Engineer: The target is methylmalonyl-CoA epimerase.

Target sequence: MIGKLNHVGVATPSIDEAVKLYRDVLGATVIGDKFPLEAQGVWVCFVDLPNSQIELIEPLGEASPLKGFLEKNPKGGQHHVCFEVEDILAAREELRAKGATILGTGEPRIGAHGVPVIFVHPKDMGGVLIELMQTPKEGHG

Starting binder sequence: GSSLKVKAFKNAKFIYALVEERGRVYAALLDSPNSNKLIFSELKGEPEARARRQAALGDPVSEEEYEKVKRLAEEYFRRRR

The predicted pose of the binder on its target:
Amino acid sequence: MIGKLNHVGVATPSIDEAVKLYRDVLGATVIGDKFPLEAQGVWVCFVDLPNSQIELIEPLGEASPLKGFLEKNPKGGQHHVCFEVEDILAAREELRAKGATILGTGEPRIGAHGVPVIFVHPKDMGGVLIELMQTPKEGHG
Amino acid sequence: GSSLKVKAFKNAKFIYALVEERGRVYAALLDSPNSNKLIFSELKGEPEARARRQAALGDPVSEEEYEKVKRLAEEYFRRRR
């Protein structure tokens, strides 16, 4: 089912401050611009690595679901892990057949990479919030 | 008049569309290959740009598939008026 590890999501009270840590302490050199992902109630910033990404996320708006995580982890922390799948709808049905809970309505939504995503409840994955995303088609470049 | 613009494409087995309605942009996904339910996500900024790049790389849909998606999208927005 799963393919490439696409990213690790890292919650932070401030993307601007977290970027300084990745840039100045860890020497990250490819850092994207911060942008809103209103559908998930977060700001997003990607730190690109040779084999994966760090997805920095900060609450967007008072109703952001990320606020609960930050209440328990005020300095932030690792929030979720995202894997690519070739067929997001088939993956959803396979997970359901195994008794896993798909978060929200269960409907795939367009995520930060412009492809459909679903989330699996951490109770079914040993306490880890798992995101699955449709493998993006590769273009020129 | 109709301001609904629909561009449909495939990725693997899934039919996606970019739908523009009154200046707002949406991704629309069939919930399953045989479903009559479209799942809409409003797009802005970077997610919109990335979704458009995926659409440009997508496979063509049949005329029947396009007409189904267009009809479902028209129904969705008509009901929300």
């Amino acid at each position: 089912m799963i393919g490439k590890l696409n990213h690790v999501g890292v919650a932070t009270p401030s993307i601007d401050e977290a970027v300084k840590l990745y840039r100045d302490v860890l020497g990250a050199t490819v850092i994207g611009d911060k942008f809103p992902l209103e559908a998930q109630g977060v700001w997003v910033c990607f730190v690109d690595l040779p084999n994966s990404q760090i997805e920095l996320i900060e609450p967007l708006g008072e109703a952001s679901p990320l606020k609960g995580f930050l209440e328990k982890n005020p300095k932030g922390g690792q929030h979720h892990v995202c894997f690519e799948v070739e067929d997001i709808l088939a993956a959803r049905e396979e997970l359901r057949a195994k008794g896993a809970t798909i978060l929200g309505t269960g409907e795939p939504r367009i995520g930060a990479h412009g492809v459909p995503v679903i989330f699996v409840h951490p109770k079914d994955m040993g306490g880890v919030l798992i995101e699955l995303m449709q493998t993006p088609k590769e273009g020129h470049g | 008049g109709s301001s609904l613009k629909v561009k449909a494409f495939k990725n693997a087995k899934f039919i996606y569309a970019l739908v523009e309605e009154r200046g707002r942009v949406y991704a629309a996904l069939l919930d399953s290959p045989n479903s009559n339910k479209l799942i809409f996500s409003e797009l802005k900024g970077e997610p919109e740009a990335r979704a458009r790049r995926q659409a440009a790389l997508g496979d063509p849909v049949s005329e029947e598939e396009y007409e189904k998606v267009k009809r479902l999208a028209e129904e969705y927005f008509r009901r929300r008026r």

Analyst: All the structures and binding effects discussed here are computed predictions, not measurements.

Engineer: How would you tag the F40D variant against the starting design: better, worse or a tie?

Analyst: Worse, by prediction. Binder Phe40, on strand 4, makes a backbone hydrogen bond to target Arg109, while aspartate holds no steady contact. Aspartate favors strands poorly, so it may loosen this stretch of backbone. The starting design remains the template, the best design so far.

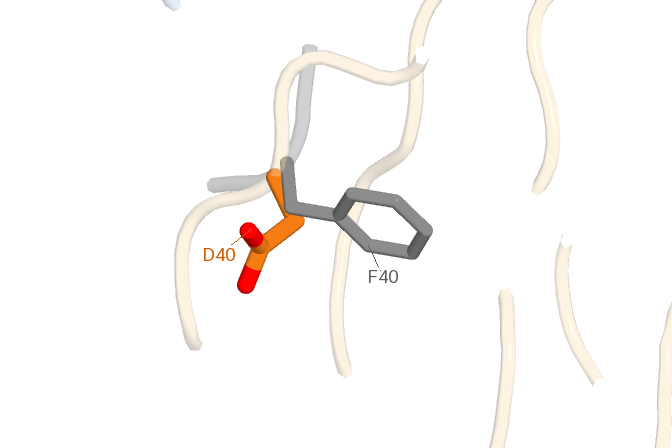
F40D, with the old side chain gray and the new one orange; target residues, blue in close-ups, are too distant to appear here. These views use one predicted model apiece and draw its polar contacts as dashes; the text counts only contacts that most of the models share.

Engineer: Should I worry about what N11S does to binding?

Analyst: Yes, binding is predicted to worsen greatly. Binder Asn11, on strand 1, rests against target Gln134, and serine makes a backbone hydrogen bond there instead. Elsewhere, binder Ser41 leaves target Ile110, and binder Asp31 nears the like-charged target Glu107. Those shifts may outweigh the new bond.

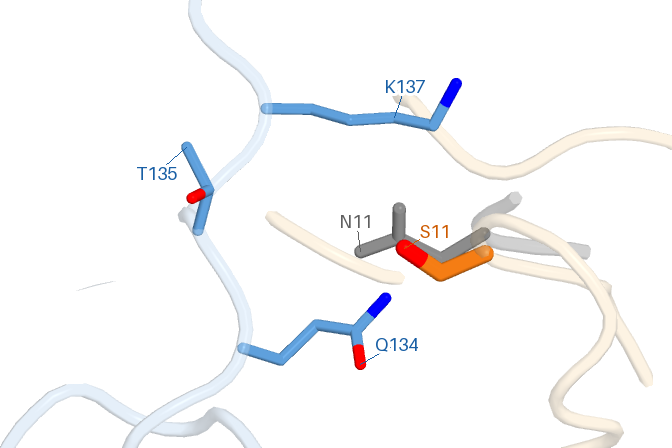
N11S, with target Gln134, Thr135 and Lys137.

Engineer: What happens to affinity with N11E?

Analyst: Predicted affinity falls sharply. Glutamate puts a longer, charged side chain where asparagine meets target Gln134. The variant has no reliable modelled placement, so contacts cannot explain the loss.

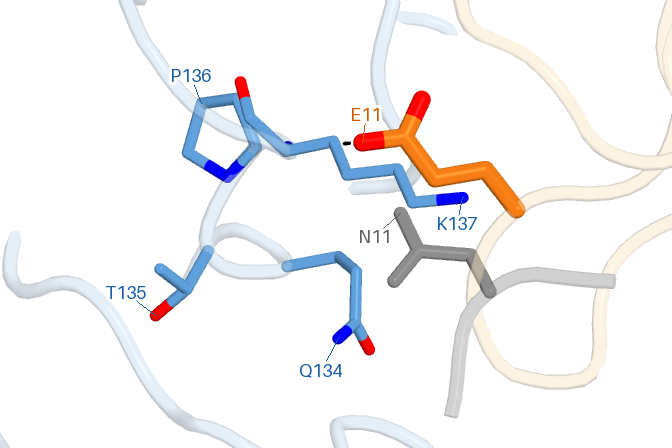
N11E, with target Gln134, Thr135, Pro136 and Lys137.

Engineer: True or false: the Q54A variant binds less tightly than the template.

Analyst: True, and by a large predicted margin. Binder Gln54, on helix 1, lies against target Val115 and Pro136 and hydrogen-bonds to the backbone of Lys137. Alanine has neither the reach nor the amide for that role, a plausible cause, although the variant's binding arrangement is uncertain.

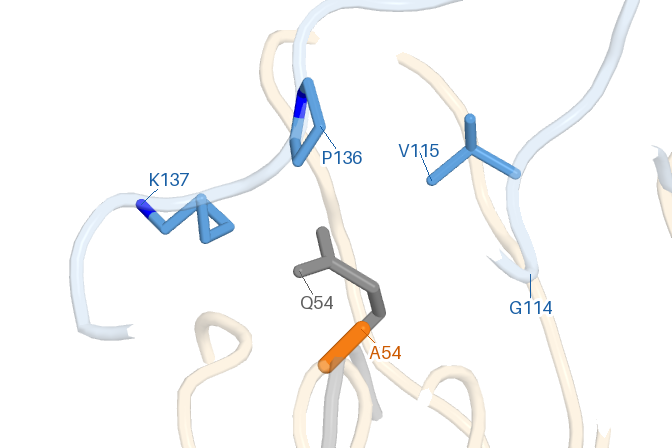
Q54A, with target Gly114, Val115, Pro136 and Lys137.

Engineer: Is F40K better, worse or a tie?

Analyst: Far worse in the predictions. Lysine only grazes target Arg109, and the backbone hydrogen bond is gone. Binder Ser41 also loses target Ile110, despite gains such as binder Ile39 reaching target Pro108. Since both charges fare poorly, phenylalanine may serve to hold strand 4 in position.

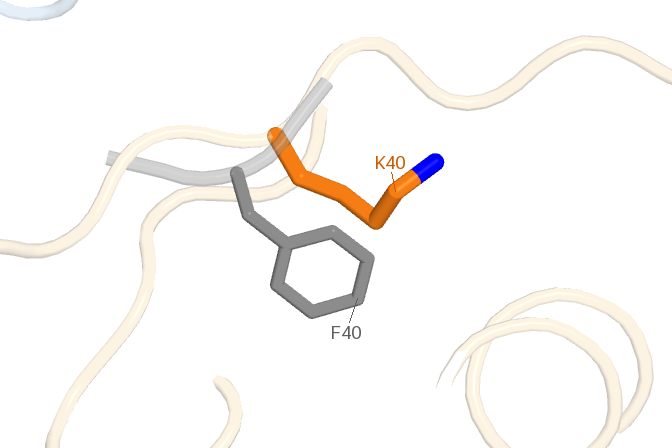
F40K, with no target residue near enough to show.

Engineer: Is P47Y any cause for concern?

Analyst: Yes, binding is expected to weaken greatly. Binder Pro47, on helix 1, nestles against target Phe35 and Leu37. Tyrosine may be too bulky for that hydrophobic spot, but there is no trustworthy pose to confirm it.

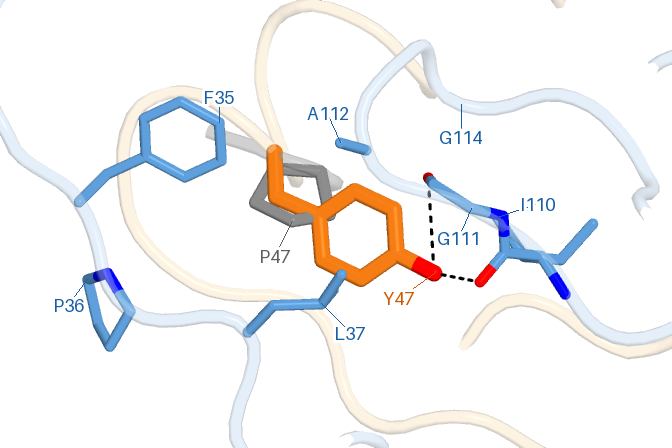
P47Y, with target residues including Phe35, Leu37 and Ile110.

Engineer: Where does affinity go with K44I?

Analyst: Computed affinity falls. Binder Lys44, in a loop, forms a salt bridge with target Glu38, which the uncharged isoleucine merely brushes. The backbone bond from binder Phe40 to target Arg109 also disappears, so either loss could contribute.

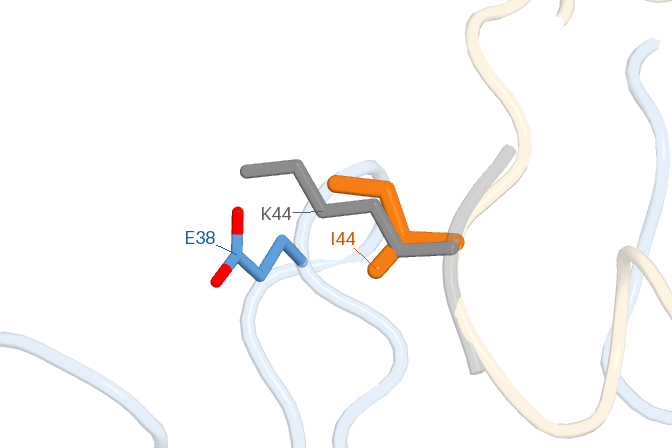
K44I, with target Glu38.

Engineer: True or false: P47N loosens binding relative to the template.

Analyst: True, as modelled. Asparagine gives up proline's packing against target Phe35 and Leu37 and only skims Leu37 and the region around Gly111. Binder Ala51 also loses target Gly114. Together with the tyrosine result, this suggests that a compact, nonpolar ring suits the site.

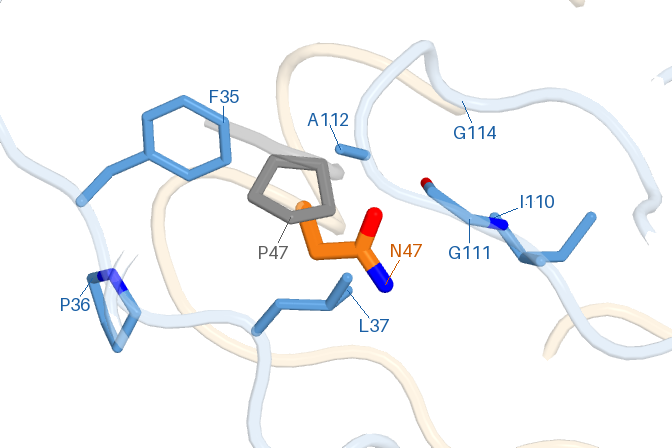
P47N, with target residues including Phe35, Leu37 and Gly114.

Engineer: Which tag fits F14T: better, worse or tie?

Analyst: Better, by prediction. Binder Phe14, on strand 2, touches target Ile88, Leu89 and Gln134, while threonine keeps only Leu89. Lost contacts do not explain a gain, but a small, strand-favoring residue may let the sheet settle more comfortably. F14T is carried forward into the template.

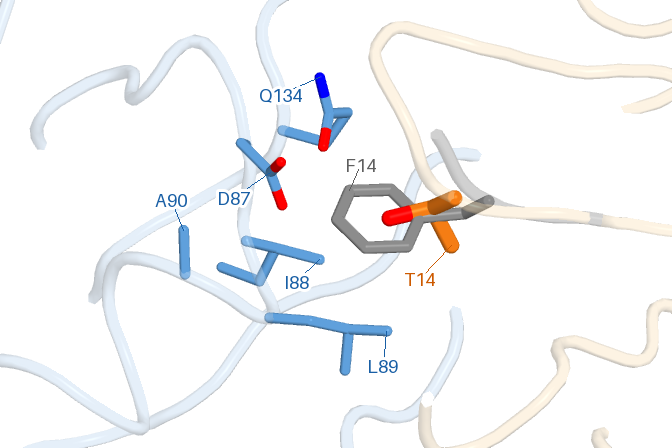
F14T, with target residues including Ile88, Leu89 and Gln134.

Engineer: Should I be uneasy about R50S?

Analyst: Yes, predicted binding is weaker than the new template's. Binder Arg50, on helix 1, lies against target Phe46 and His113. Serine retains His113 but is probably too short to reach the phenylalanine ring.

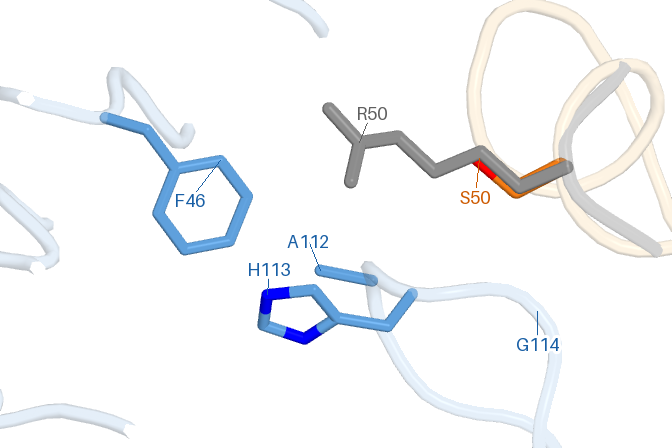
R50S, with target Phe46, Ala112, His113 and Gly114.

Engineer: What does S41T do to affinity?

Analyst: Modelled affinity drops. In the current template, binder Ser41 on strand 4 touches target Ile110 and hydrogen-bonds to its backbone. Threonine does the same, so the contacts leave the cost of its extra methyl group unexplained.

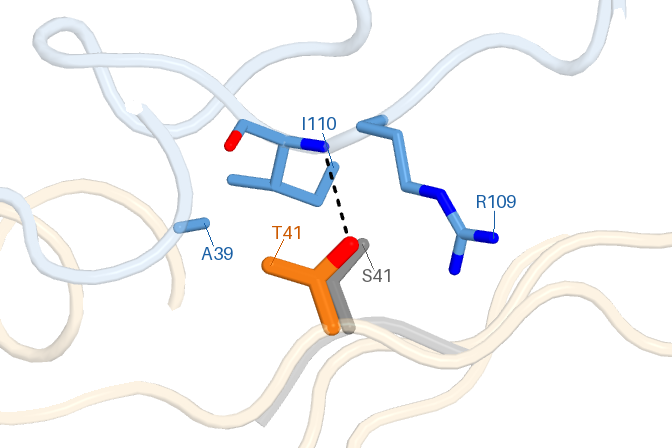
S41T, with target Ala39, Arg109 and Ile110.

Engineer: True or false: the Q54N variant holds the target less tightly than the template does.

Analyst: True, the predicted hold is weaker. Asparagine keeps the hydrogen bond to the target's Lys137 backbone and the contact with Pro136, but loses glutamine's packing against Val115 and Lys137. The amide alone seems insufficient without glutamine's extra methylene.

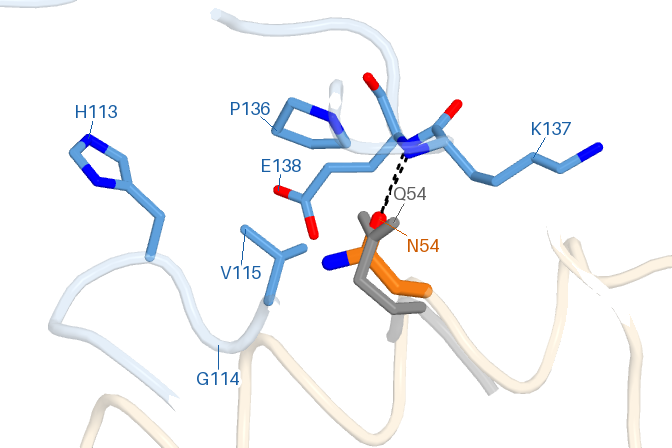
Q54N, with target residues including Val115, Pro136 and Lys137.

Engineer: Better, worse or a tie for G58R?

Analyst: Worse, as computed. Binder Gly58, in a loop, hardly meets target Lys137. Arginine hydrogen-bonds to the target's Thr135 backbone but brings its positive charge up against Lys137. Although other hydrogen bonds appear, binder Ser41 loses its hold on target Ile110. That loss and the repulsion may outweigh the gains.

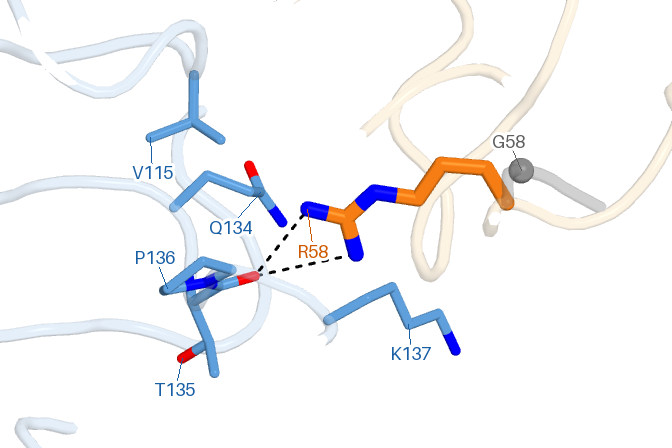
G58R, with target residues including Thr135 and Lys137.

Engineer: Need I worry about binding with L57T?

Analyst: Yes, it is predicted to become much weaker. Binder Leu57, on helix 1, covers target Lys137 and Gly139, whereas threonine meets only Glu138. Binder Gln54 also stops packing against target Lys137. A shorter, beta-branched residue probably suits both the helix and this target loop less well.

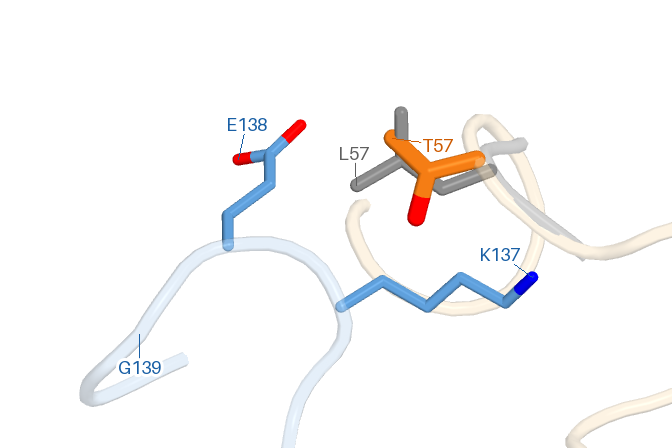
L57T, with target Lys137, Glu138 and Gly139.

Engineer: How does affinity respond to L57N?

Analyst: It falls in the predictions, though less than with threonine. Asparagine keeps leucine's target partners, adds Glu138 and hydrogen-bonds to the Lys137 backbone. The contacts alone do not explain the drop; leucine's nonpolar surface or helix preference may matter more than an added bond.

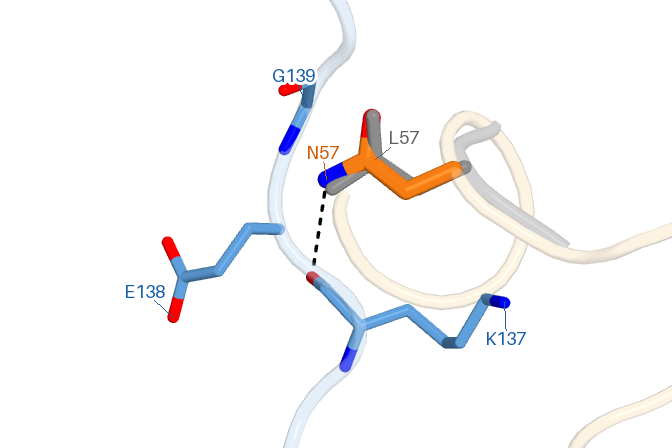
L57N, with target Lys137, Glu138 and Gly139.

Engineer: True or false: R50H gives weaker binding than the template.

Analyst: True, by prediction. Like serine, histidine keeps target His113 and loses Phe46, and here binder Ala51 also parts from target Gly114. A ring apparently cannot replace arginine's long reach.

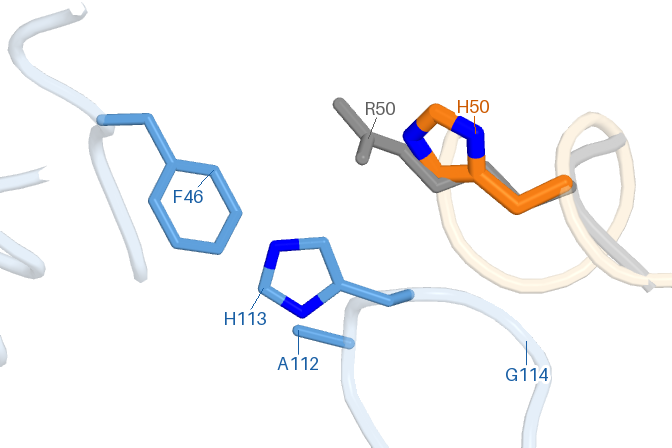
R50H, with target Phe46, Ala112, His113 and Gly114.

Engineer: What is the tag for Q54V: better, worse or tie?

Analyst: Far worse, as modelled. Valine touches target Val115 but loses Pro136 and Lys137, including the backbone hydrogen bond. Alanine and valine both cost more than asparagine, which suggests that the amide matters as well as the length.

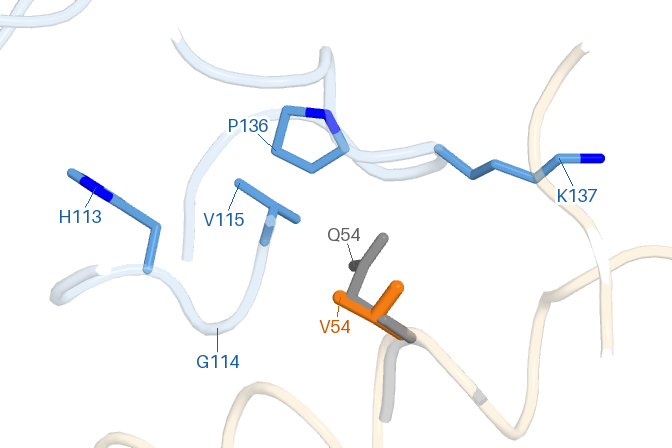
Q54V, with target residues including Val115, Pro136 and Lys137.

Engineer: Should I worry about what Y16M does to binding?

Analyst: No, it is predicted to enhance it. In the template, binder Tyr16 on strand 2 rests against target Pro116 and hydrogen-bonds to Gln134. Methionine keeps only the proline contact. The contacts show no clear reason for the gain, though a flexible, nonpolar chain may fit that ring better. Y16M joins F14T in the template.

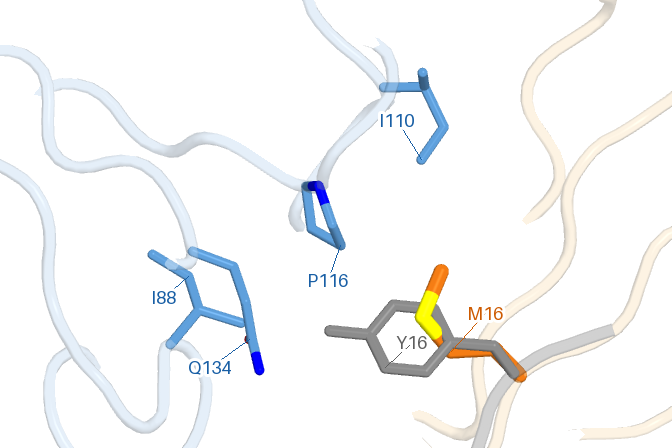
Y16M, with target Ile88, Ile110, Pro116 and Gln134.

Engineer: What happens to affinity when L43K is introduced?

Analyst: Predicted affinity falls steeply. Binder Leu43, in a loop, leans on target Ile110. Lysine keeps that contact and adds a hydrogen bond to the Ile110 backbone. However, binder Ile39 loses target Pro108 and Arg109, and binder Phe40 loses its backbone bond to Arg109. New contacts at binder Asn11 and Ala12 apparently cannot offset a loosened strand 4.

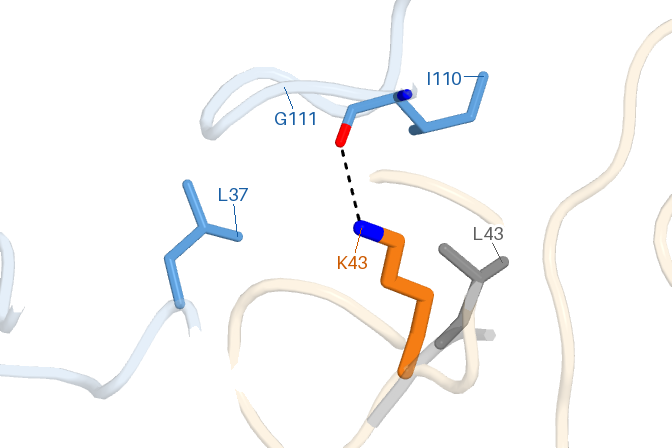
L43K, with target Leu37, Ile110 and Gly111.

Engineer: Which design comes out best overall?

Analyst: The template with the F14T and Y16M substitutions. It is predicted to bind far better than the starting design, and its interface is modelled with confidence.

Final binder sequence: GSSLKVKAFKNAKTIMALVEERGRVYAALLDSPNSNKLIFSELKGEPEARARRQAALGDPVSEEEYEKVKRLAEEYFRRRR

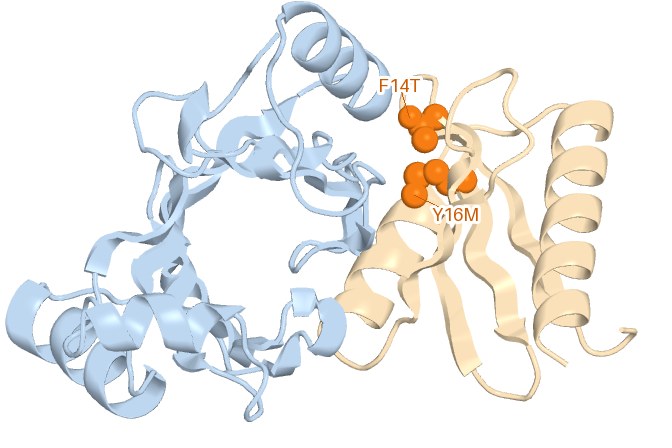
The final complex, with the target pale blue, the binder pale orange and the side chains changed by F14T and Y16M as orange spheres.

Engineer: So what does this target want from a binder?

Analyst: On the binder's sheet, the predictions favor Thr14 against target Leu89 and Met16 against target Pro116 over the original aromatics, with Asn11 kept beside target Gln134. They also favor an undisturbed run of binder Ile39, Phe40, the small Ser41 and the nonpolar Leu43, which supplies packing and backbone hydrogen bonds along target Glu107 to Ile110.

On the binder's helix, they favor compact Pro47 against target Phe35 and Leu37, long Arg50 reaching target Phe46, Gln54 with both the length and the amide to engage target Val115 and the Lys137 backbone, and nonpolar Leu57 over the Lys137 loop. Binder Asp31, Lys37 and Asp59 pair with target Arg92, Glu107 and Lys137, respectively, though no variant tests them. Binder Lys44 is preferred to isoleucine, but its salt bridge is absent from the final model.

The predictions argue against charges at binder positions 11, 40 and 43, arginine beside target Lys137, and shorter side chains at binder positions 50, 54 and 57. They also caution against judging a substitution by its new hydrogen bonds, since several variants gain them and are still expected to bind less tightly.